# Tuning a nanobody against a plasmid stabilization protein

The starting design was a 123-residue nanobody (VHH) that sat across helices and a neighbouring strand of its target, a plasmid stabilization protein from Pseudomonadota. All structures and binding outcomes here were computed, not measured.

Target sequence: MSHIKLSGRARGDIIQLYDFLAQFDLTVADNGNDAIIAGLEYLEAHPHSGAPVEDRPNVRKSIVAFGASGYLIFHKRYDKMDTNLIARIIHQKEWYDARTIGLAEEKIEEIQLN

Starting nanobody: EVQLLESGGGLVQPGGSLRLSCAASGFLFFLYDMSWVRQAPGKGPEWVSGIGSRGNSTYYADSVKGRFTISRDNSKNTLYLQMNSLRAEDTAVYYCARAKYSGGRSVDDLDYRGQGTLVTVSS

Backbone model:
Amino acid sequence: MSHIKLSGRARGDIIQLYDFLAQFDLTVADNGNDAIIAGLEYLEAHPHSGAPVEDRPNVRKSIVAFGASGYLIFHKRYDKMDTNLIARIIHQKEWYDARTIGLAEEKIEEIQLN
Amino acid sequence: EVQLLESGGGLVQPGGSLRLSCAASGFLFFLYDMSWVRQAPGKGPEWVSGIGSRGNSTYYADSVKGRFTISRDNSKNTLYLQMNSLRAEDTAVYYCARAKYSGGRSVDDLDYRGQGTLVTVSS
Repeated sequence: MSHIKLSGRARGDIIQLYDFLAQFDLTVADNGNDAIIAGLEYLEAHPHSGAPVEDRPNVRKSIVAFGASGYLIFHKRYDKMDTNLIARIIHQKEWYDARTIGLAEEKIEEIQLN
Repeated sequence: EVQLLESGGGLVQPGGSLRLSCAASGFLFFLYDMSWVRQAPGKGPEWVSGIGSRGNSTYYADSVKGRFTISRDNSKNTLYLQMNSLRAEDTAVYYCARAKYSGGRSVDDLDYRGQGTLVTVSS
């Protein structure tokens, strides 16, 4: 099994995603959290999964199904350490809205943390 | 790998109190619901209490409601159970356990448990 490590930003992302949902419904927030867990466990078992990110060849994105849109997990593989660094976890709509108006690159700049 | 280490058990008189602790490592503790399970001698395991991943939801078996309080400190990766007004029937090995999914209230909803800590309530 490969190792998963969260960046500080990704930990914050998870907390913010939960808190947003929790203000409406704790059960929905819990379900979103469970979906993120399932996505991270999948990446642990399949460390090279995910789609490549344009202009970021060392970065992949993985889709986590949840509700109508779901989440994207942005991760960077460190083969020498058998580790995937989770750089960001972003709501799918937020990512595509940012990409449409040219802000998508800003959302993933922290993926290159070492 | 998932590791859960319980502590704080011991011998206590009826009506007394104990606080159990569980140190968690090897997984992202803050993401998971957690539970306490107990197993009395000669009996099957019994789900006792559960807590949401952020600590904002708590659940209790009817047999302990009002006497036990579950809590967690995500900054220390630690789960707690405050047991008050203890009774002889609370005598059991108590296990810290990780939930498979949120909102579970059954032993079947758990995927990992520790080695346990013995609580004996006796005169």

Numbering runs sequentially along each chain, not by an antibody scheme. In the binder's CDR1, Leu28, Phe30, Leu31 and Tyr32 covered a largely hydrophobic patch around target Leu6, Ile14 and Ile37. Arg54 in CDR2 met target Tyr18 and Asn33, while Ser102 in CDR3 reached target Asp30 and Asp34. Every mutation was made in the binder, on the best design so far, called the parent sequence.

## Round 1: L28Y and Y101P

Leu28 rested against target Leu6, and Tyr101 only grazed target Asp34. Taken together, these mutations were predicted to help binding, and both entered the parent sequence.

Tyr28 kept the packing and added a hydrogen bond to the backbone of target Leu6. Pro101 settled against target Asp34 and Ile37. Elsewhere, binder Asn56 picked up target Leu26, while Ser102 left target Asp30. Either new side chain could explain the gain.

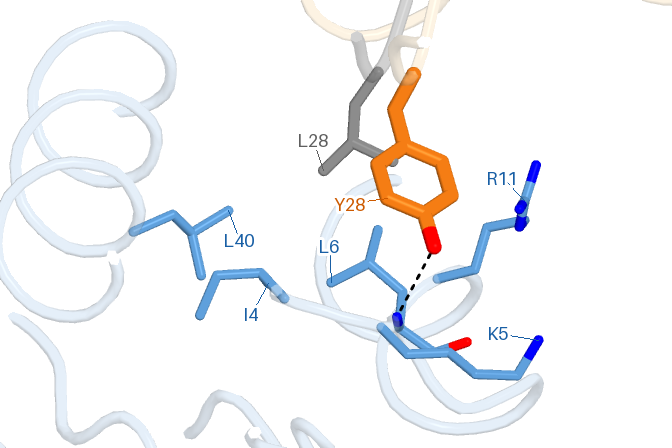
L28Y near target Lys5, Leu6 and Arg11, with the old side chain gray, the new one orange and target residues blue. In every panel, a dashed line is a polar contact in that particular model; the text follows the consensus of the predictions, so the two can differ.

## Round 2: F30Y, Y32K and S57N

Phe30 nestled among target Leu6, Arg11, Ile14 and Ile15. Tyr32 lay on target Ile37 and hydrogen-bonded to Glu41, while Ser57 brushed target Leu26 and Asp30. The computed verdict on this trio: probable impairment, and a large one.

No reliable pose emerged. A hydroxyl and a charged amine may both be costly to bury against hydrophobic surface.

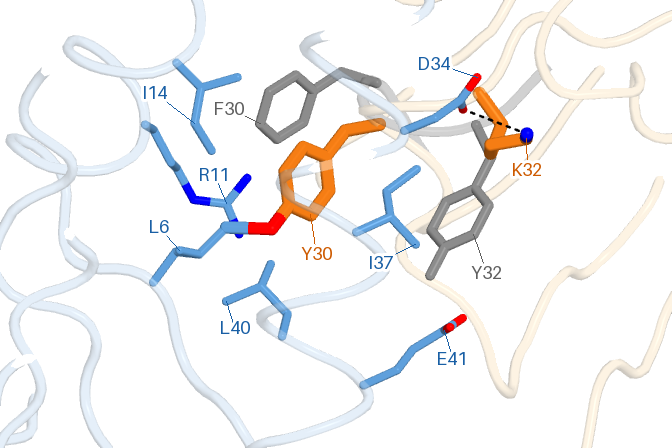
F30Y and Y32K beside target Leu6, Ile14, Ile37 and Glu41.

## Round 3: Y28F and L31F

Tyr28 held target Leu6 through packing and a hydrogen bond. Leu31 touched target Ile14 and Ile37, and its backbone hydrogen-bonded to target Asn33. Our model estimated that the pair greatly diminished binding.

The variant could not be placed with confidence. The missing hydroxyl at 28 or crowding by a ring at 31 could have been responsible.

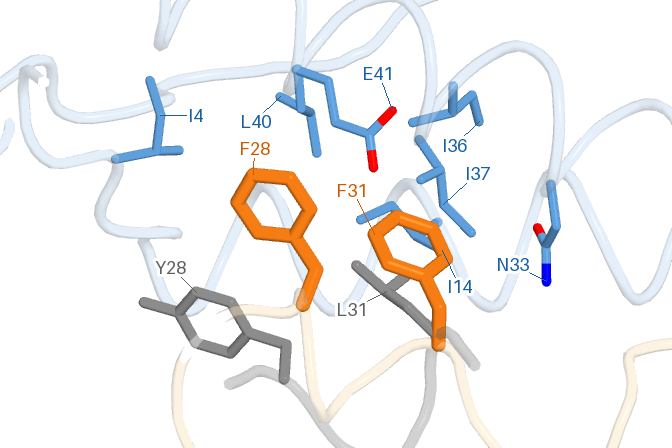
L31F and Y28F with target Ile4, Ile14, Asn33 and Ile37.

## Round 4: Y32I and N56W

Tyr32 spanned target Ile37 and Glu41, and Asn56 leaned on target Leu26. So here's the deal with this variant: it was predicted to bind far worse.

There was no trustworthy complex to inspect. Isoleucine cannot supply tyrosine's hydrogen bond, and tryptophan may have been too bulky at 56, but the effects could not be separated.

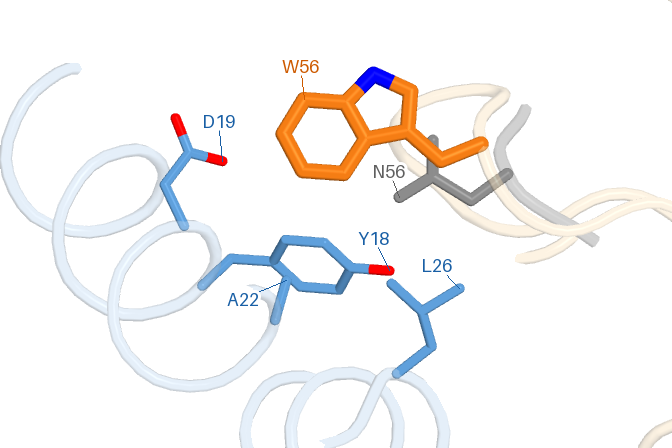
N56W next to target Tyr18, Asp19, Ala22 and Leu26.

## Round 5: L31F and Y32G

Leu31 and Tyr32 shared target Ile37, with the leucine also reaching target Ile14 and the tyrosine target Glu41. The variant's predicted affinity decreased sharply.

Its binding mode was uncertain. Glycine removes a side chain and loosens the loop, and a larger neighbour apparently did not compensate.

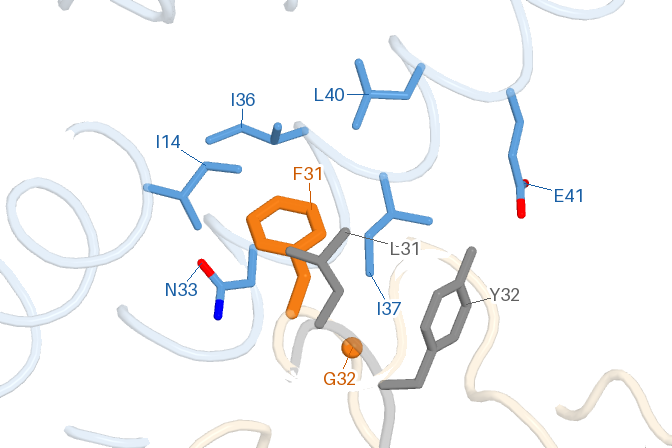
L31F and Y32G around target Ile14, Ile37 and Glu41.

## Round 6: Y28F and P101G

Tyr28 hydrogen-bonded to the backbone of target Leu6, and Pro101 pressed against target Asp34 and Ile37. With these mutations, the complex was expected to form more readily, and both were carried forward.

Phe28 gave up the hydrogen bond but lay along the target strand at Ile4, Lys5 and Leu6. Gly101 hardly reached target Asp34, yet binder Ser102 regained target Asp30, while Asn56 slipped off target Leu26. Broader strand packing or a freer CDR3 may have helped. In hindsight, L31F looked the likelier problem in round 3.

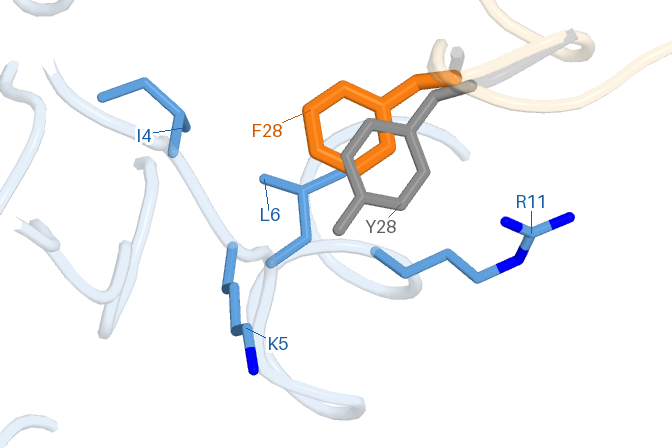
Y28F alongside target Ile4, Lys5 and Leu6.

## Round 7: F30Q, S53L and R54V

Phe30 occupied the patch around target Ile14. Ser53 skimmed target Tyr18 and Asn33, while Arg54 packed against the former and hydrogen-bonded to the latter. As for binding, this set was predicted to hurt it badly.

No dependable pose was found. Losing an aromatic anchor along with arginine's reach plausibly weakened CDR1 and CDR2 at once.

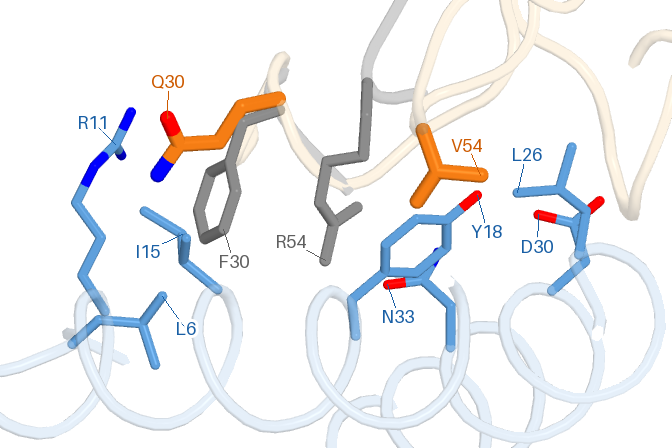
R54V and F30Q laid onto the earlier design's pose, near target Leu6, Ile15, Tyr18 and Asn33.

## Round 8: F30L and Y32V

Phe30 contacted target Leu6, Arg11, Ile14 and Ile15, while Tyr32 by now simply lay on target Ile37. The prediction for this pair: probable impairment, by a wide margin.

Leu30 retained only target Arg11 and Ile14, and Val32 scarcely met target Ile37. Binder Phe28 traded target Lys5 and Leu6 for Leu40, Leu31 gained packing with target Asn33 and Ile36, and Arg54 lost its hydrogen bond. Hydrophobic character alone seemed insufficient, since the smaller side chains covered less and the interface shifted.

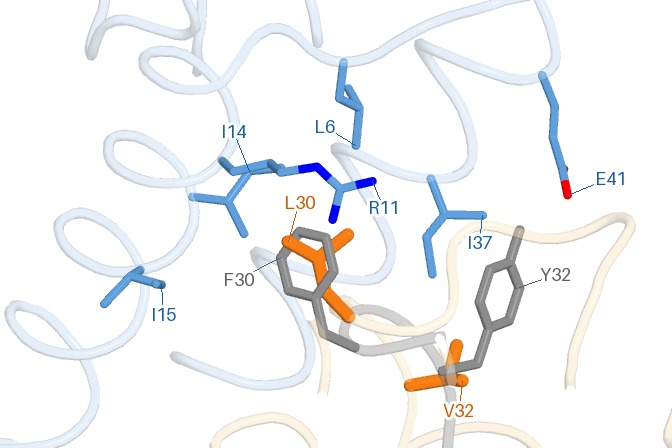
F30L and Y32V among target Leu6, Arg11, Ile14 and Ile37.

## Round 9: A99D and S106G

Neither Ala99 nor Ser106 had any lasting contact with the target. Our model estimated that mutating them severely diminished binding.

The pose was unresolved, and the contacts did not explain the loss. A change in CDR3 shape is one possibility.

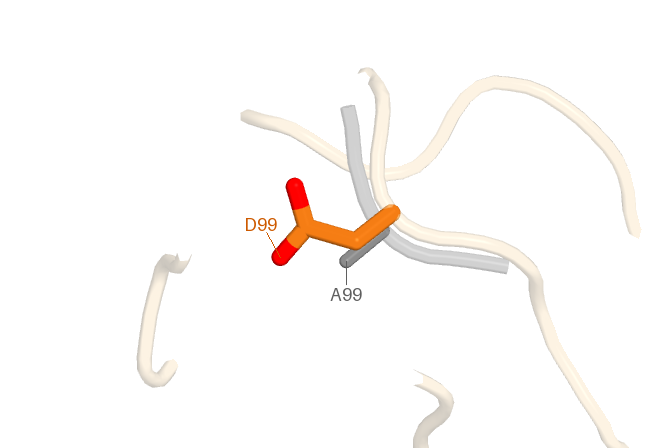
A99D, with no target residue close enough to draw.

## Round 10: F28L, K100V and S102G

Phe28 lined the target strand, and Lys100 had no steady partner on the target. Ser102 touched target Asp30 and hydrogen-bonded to Asp34 through both backbone and side chain. Here's how this variant came out: far weaker modelled binding.

No convincing complex resulted. Losing the serine hydroxyl and the ring at 28 could each have contributed.

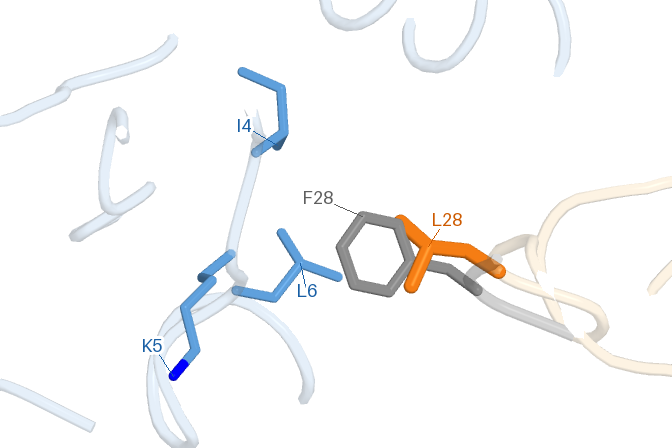
F28L beside target Ile4, Lys5 and Leu6.

## Round 11: F30W, Y32W and S102G

Phe30 sat by target Leu6 and Ile14, Tyr32 covered target Ile37, and Ser102 gripped target Asp34. The variant's computed affinity dropped steeply.

Its placement was unreliable. The tryptophans may have overfilled the site, although S102G again removed a hydrogen-bonding group, so size could not be singled out.

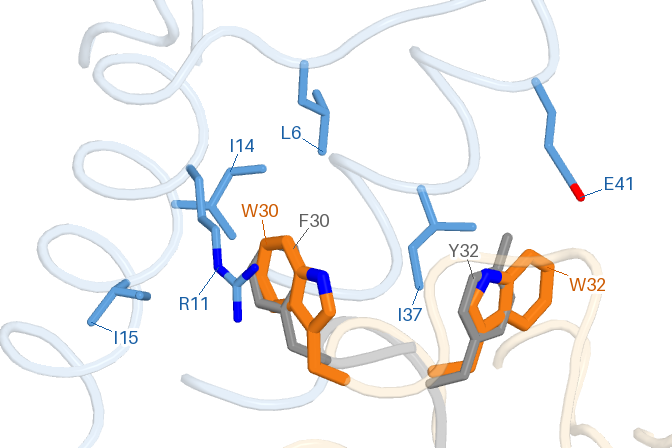
F30W and Y32W with target Arg11, Ile14, Ile15 and Ile37.

## Round 12: F28N, Y32R and S53E

Phe28 covered target Ile4 through Leu6, Tyr32 met target Ile37, and Ser53 lightly touched target Tyr18 and Asn33. After these mutations, the complex was expected to form much less readily.

The model settled on no clear pose. Polar and charged replacements probably suited the hydrophobic patch poorly.

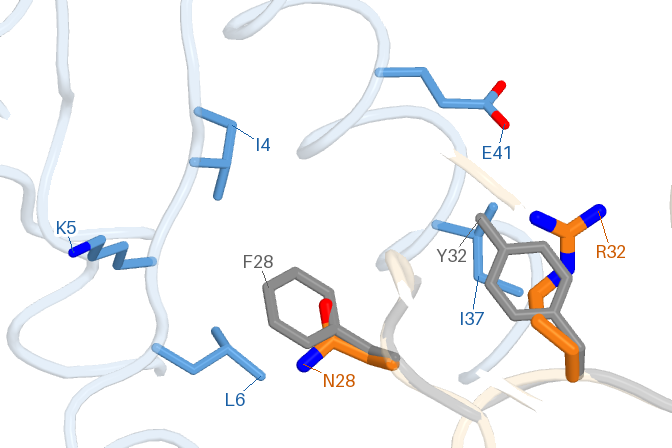
F28N and Y32R superimposed on the earlier design's pose, by target Ile4, Leu6, Ile37 and Glu41.

## Round 13: L31F and Y32I

Let's talk about Leu31, which bridged target Ile14 and Ile37, and Tyr32, which also rested on that Ile37. Replacing both was predicted to hurt binding greatly.

New contacts could not be assigned. Every variant carrying L31F had fared badly, suggesting limited room there, though the mutation was never tested alone.

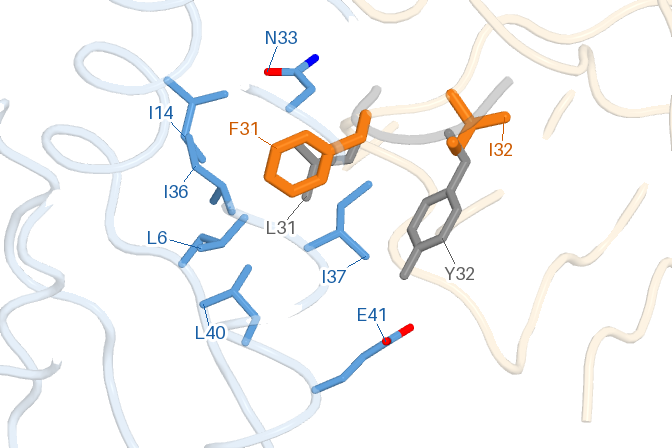
L31F and Y32I near target Ile14, Ile36 and Ile37.

## Round 14: F30Q and S57L

Phe30 was tucked against target Leu6, Arg11, Ile14 and Ile15, whereas Ser57 just grazed target Leu26. The computed call: probable impairment, and a severe one.

With no credible pose, the reason is an inference. Placing a polar amide among those hydrophobic side chains seems more damaging than changing a peripheral serine.

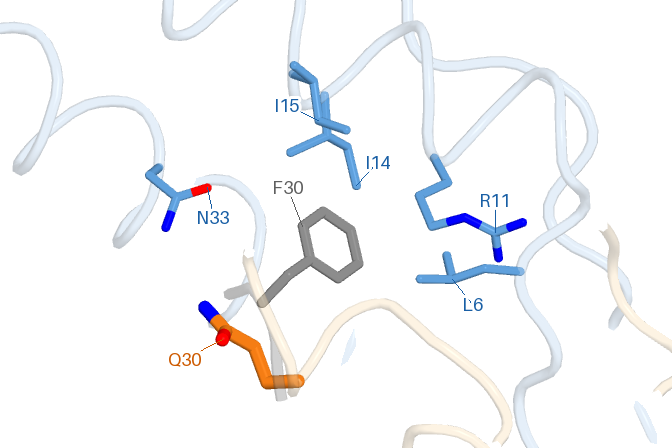
F30Q amid target Leu6, Arg11, Ile14 and Ile15.

## Round 15: F30Q and R54I

Phe30 filled the same patch, and Arg54 engaged target Tyr18 and Asn33. Our model estimated that these mutations diminished binding drastically.

The geometry stayed uncertain. Isoleucine cannot reproduce arginine's hydrogen bond, but F30Q had accompanied large losses before and may have been enough by itself.

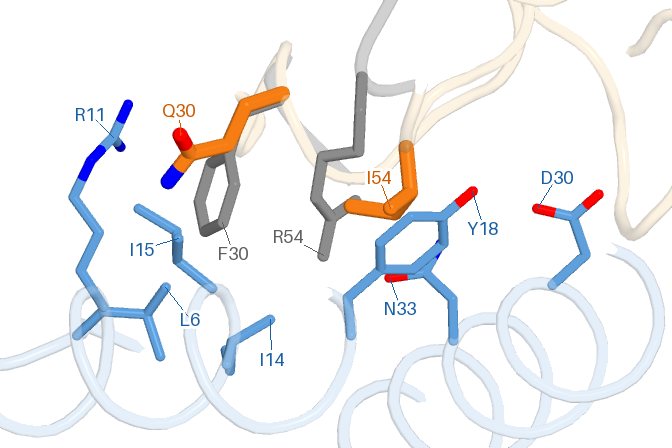
R54I and F30Q overlaid on the earlier design's pose, with target Leu6, Ile14, Tyr18 and Asn33.

## Round 16: F28Y, N56Y and A99N

Phe28 lay along the target strand, Asn56 at this stage hydrogen-bonded to target Tyr18, and Ala99 made no consistent target contact. So here's the deal with this variant: it was predicted to bind better, and it became the parent sequence.

Tyr56 spread over target Tyr18, Ala22 and Leu26 and hydrogen-bonded to Asp19. Tyr28 gave up target Ile4 but restored the bond to the Leu6 backbone, while Asn99 found no steady partner on the target. A ring and hydroxyl at 56 suit that mixed helical surface and offer the most plausible explanation, though no variant isolated N56Y.

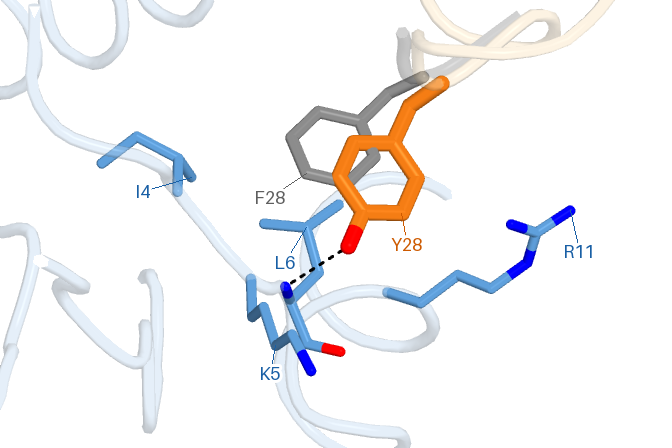
F28Y next to target Ile4, Lys5 and Leu6.

## Round 17: Y32D, S57P and S102Y

Tyr32 sat on target Ile37, Ser57 brushed target Leu26, and Ser102 fitted against target Asp30 and Asp34. The variant's modelled affinity decreased dramatically.

No firm pose was obtained. Binder Asp32 might repel target Glu41, proline might distort CDR2, and tyrosine might not fit in the serine's place.

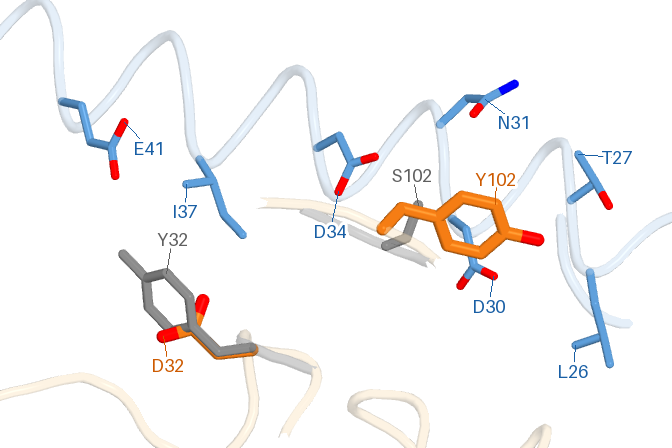
S102Y and Y32D laid onto the earlier design's pose, near target Asp30, Asp34, Ile37 and Glu41.

## Round 18: Y28D and G101N

Tyr28 packed against target Lys5 and Leu6 and bonded to the latter's backbone, while Gly101 skimmed target Asp34. With this pair, the complex was expected to form less readily.

Asp28 kept only the packing with target Leu6, and Asn101 remained marginal. Losing the ring and its hydrogen bond was the likelier cause.

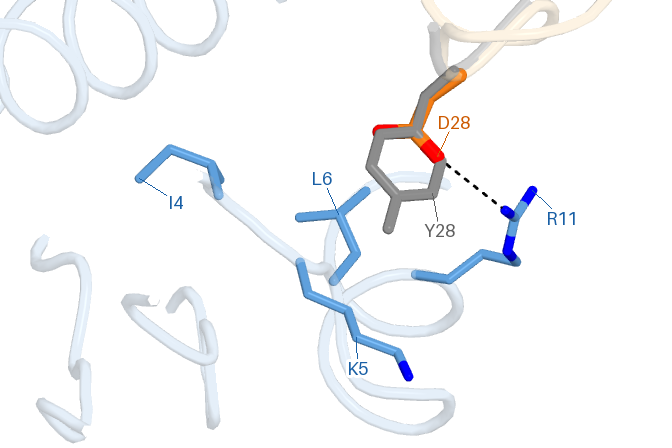
Y28D alongside target Lys5, Leu6 and Arg11.

## Round 19: R54L and G101V

Let's talk about Arg54, which lay on target Tyr18 and hydrogen-bonded to Asn33, and Gly101, at the edge of target Asp34. Mutating them was predicted to hurt binding.

Leu54 preserved the packing but lost the hydrogen bond, and Val101 added no real contact. Binder Asp33 also ended up near target Asp30, so repulsion may have compounded the loss.

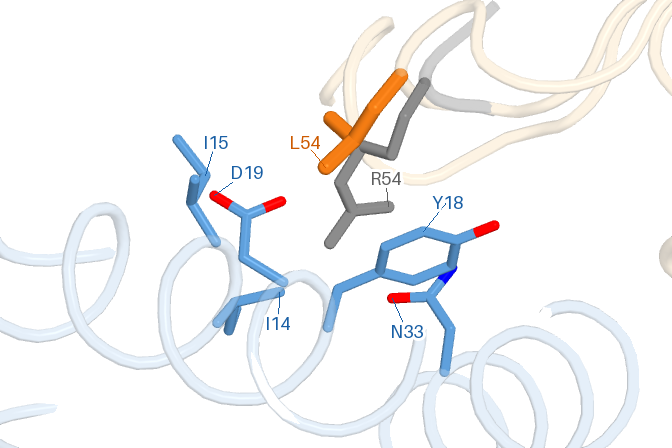
R54L beside target Tyr18 and Asn33.

## What this target wants from a binder

The best design came from round 16. It carried L28Y, N56Y, A99N and Y101G relative to the start, and was predicted to bind far better, with a confidently modelled interface.

Final nanobody: EVQLLESGGGLVQPGGSLRLSCAASGFYFFLYDMSWVRQAPGKGPEWVSGIGSRGYSTYYADSVKGRFTISRDNSKNTLYLQMNSLRAEDTAVYYCARNKGSGGRSVDDLDYRGQGTLVTVSS

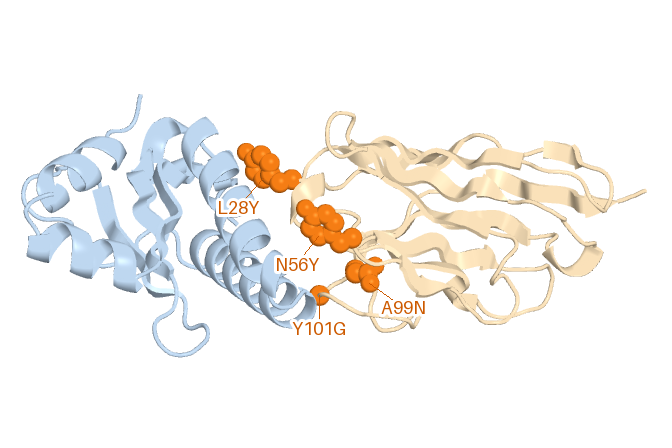
The whole final complex, with the target pale blue, the binder pale orange and side chains that differ from the start as orange spheres.

The predictions favored an aromatic, hydrophobic CDR1. That meant tyrosine or phenylalanine at 28 along the target strand, Phe30 among target Leu6, Arg11, Ile14 and Ile15, Leu31 against target Ile14 and Ile37, and Tyr32 over target Ile37.

Around that core, they favored side chains that both pack and hydrogen-bond: Arg54 for target Tyr18 and Asn33, Tyr56 for target Tyr18, Asp19, Ala22 and Leu26, and a small Ser102 for target Asp30 and Asp34, with glycine beside it at 101.

They disfavored variants that resized the residues at binder positions 30 to 32, replaced CDR1 rings with small polar or charged groups, or removed the hydrogen-bonding side chains at 54 or 102. Even CDR3 changes away from the interface could be costly. Because every round combined mutations, these position-by-position preferences remain inferences.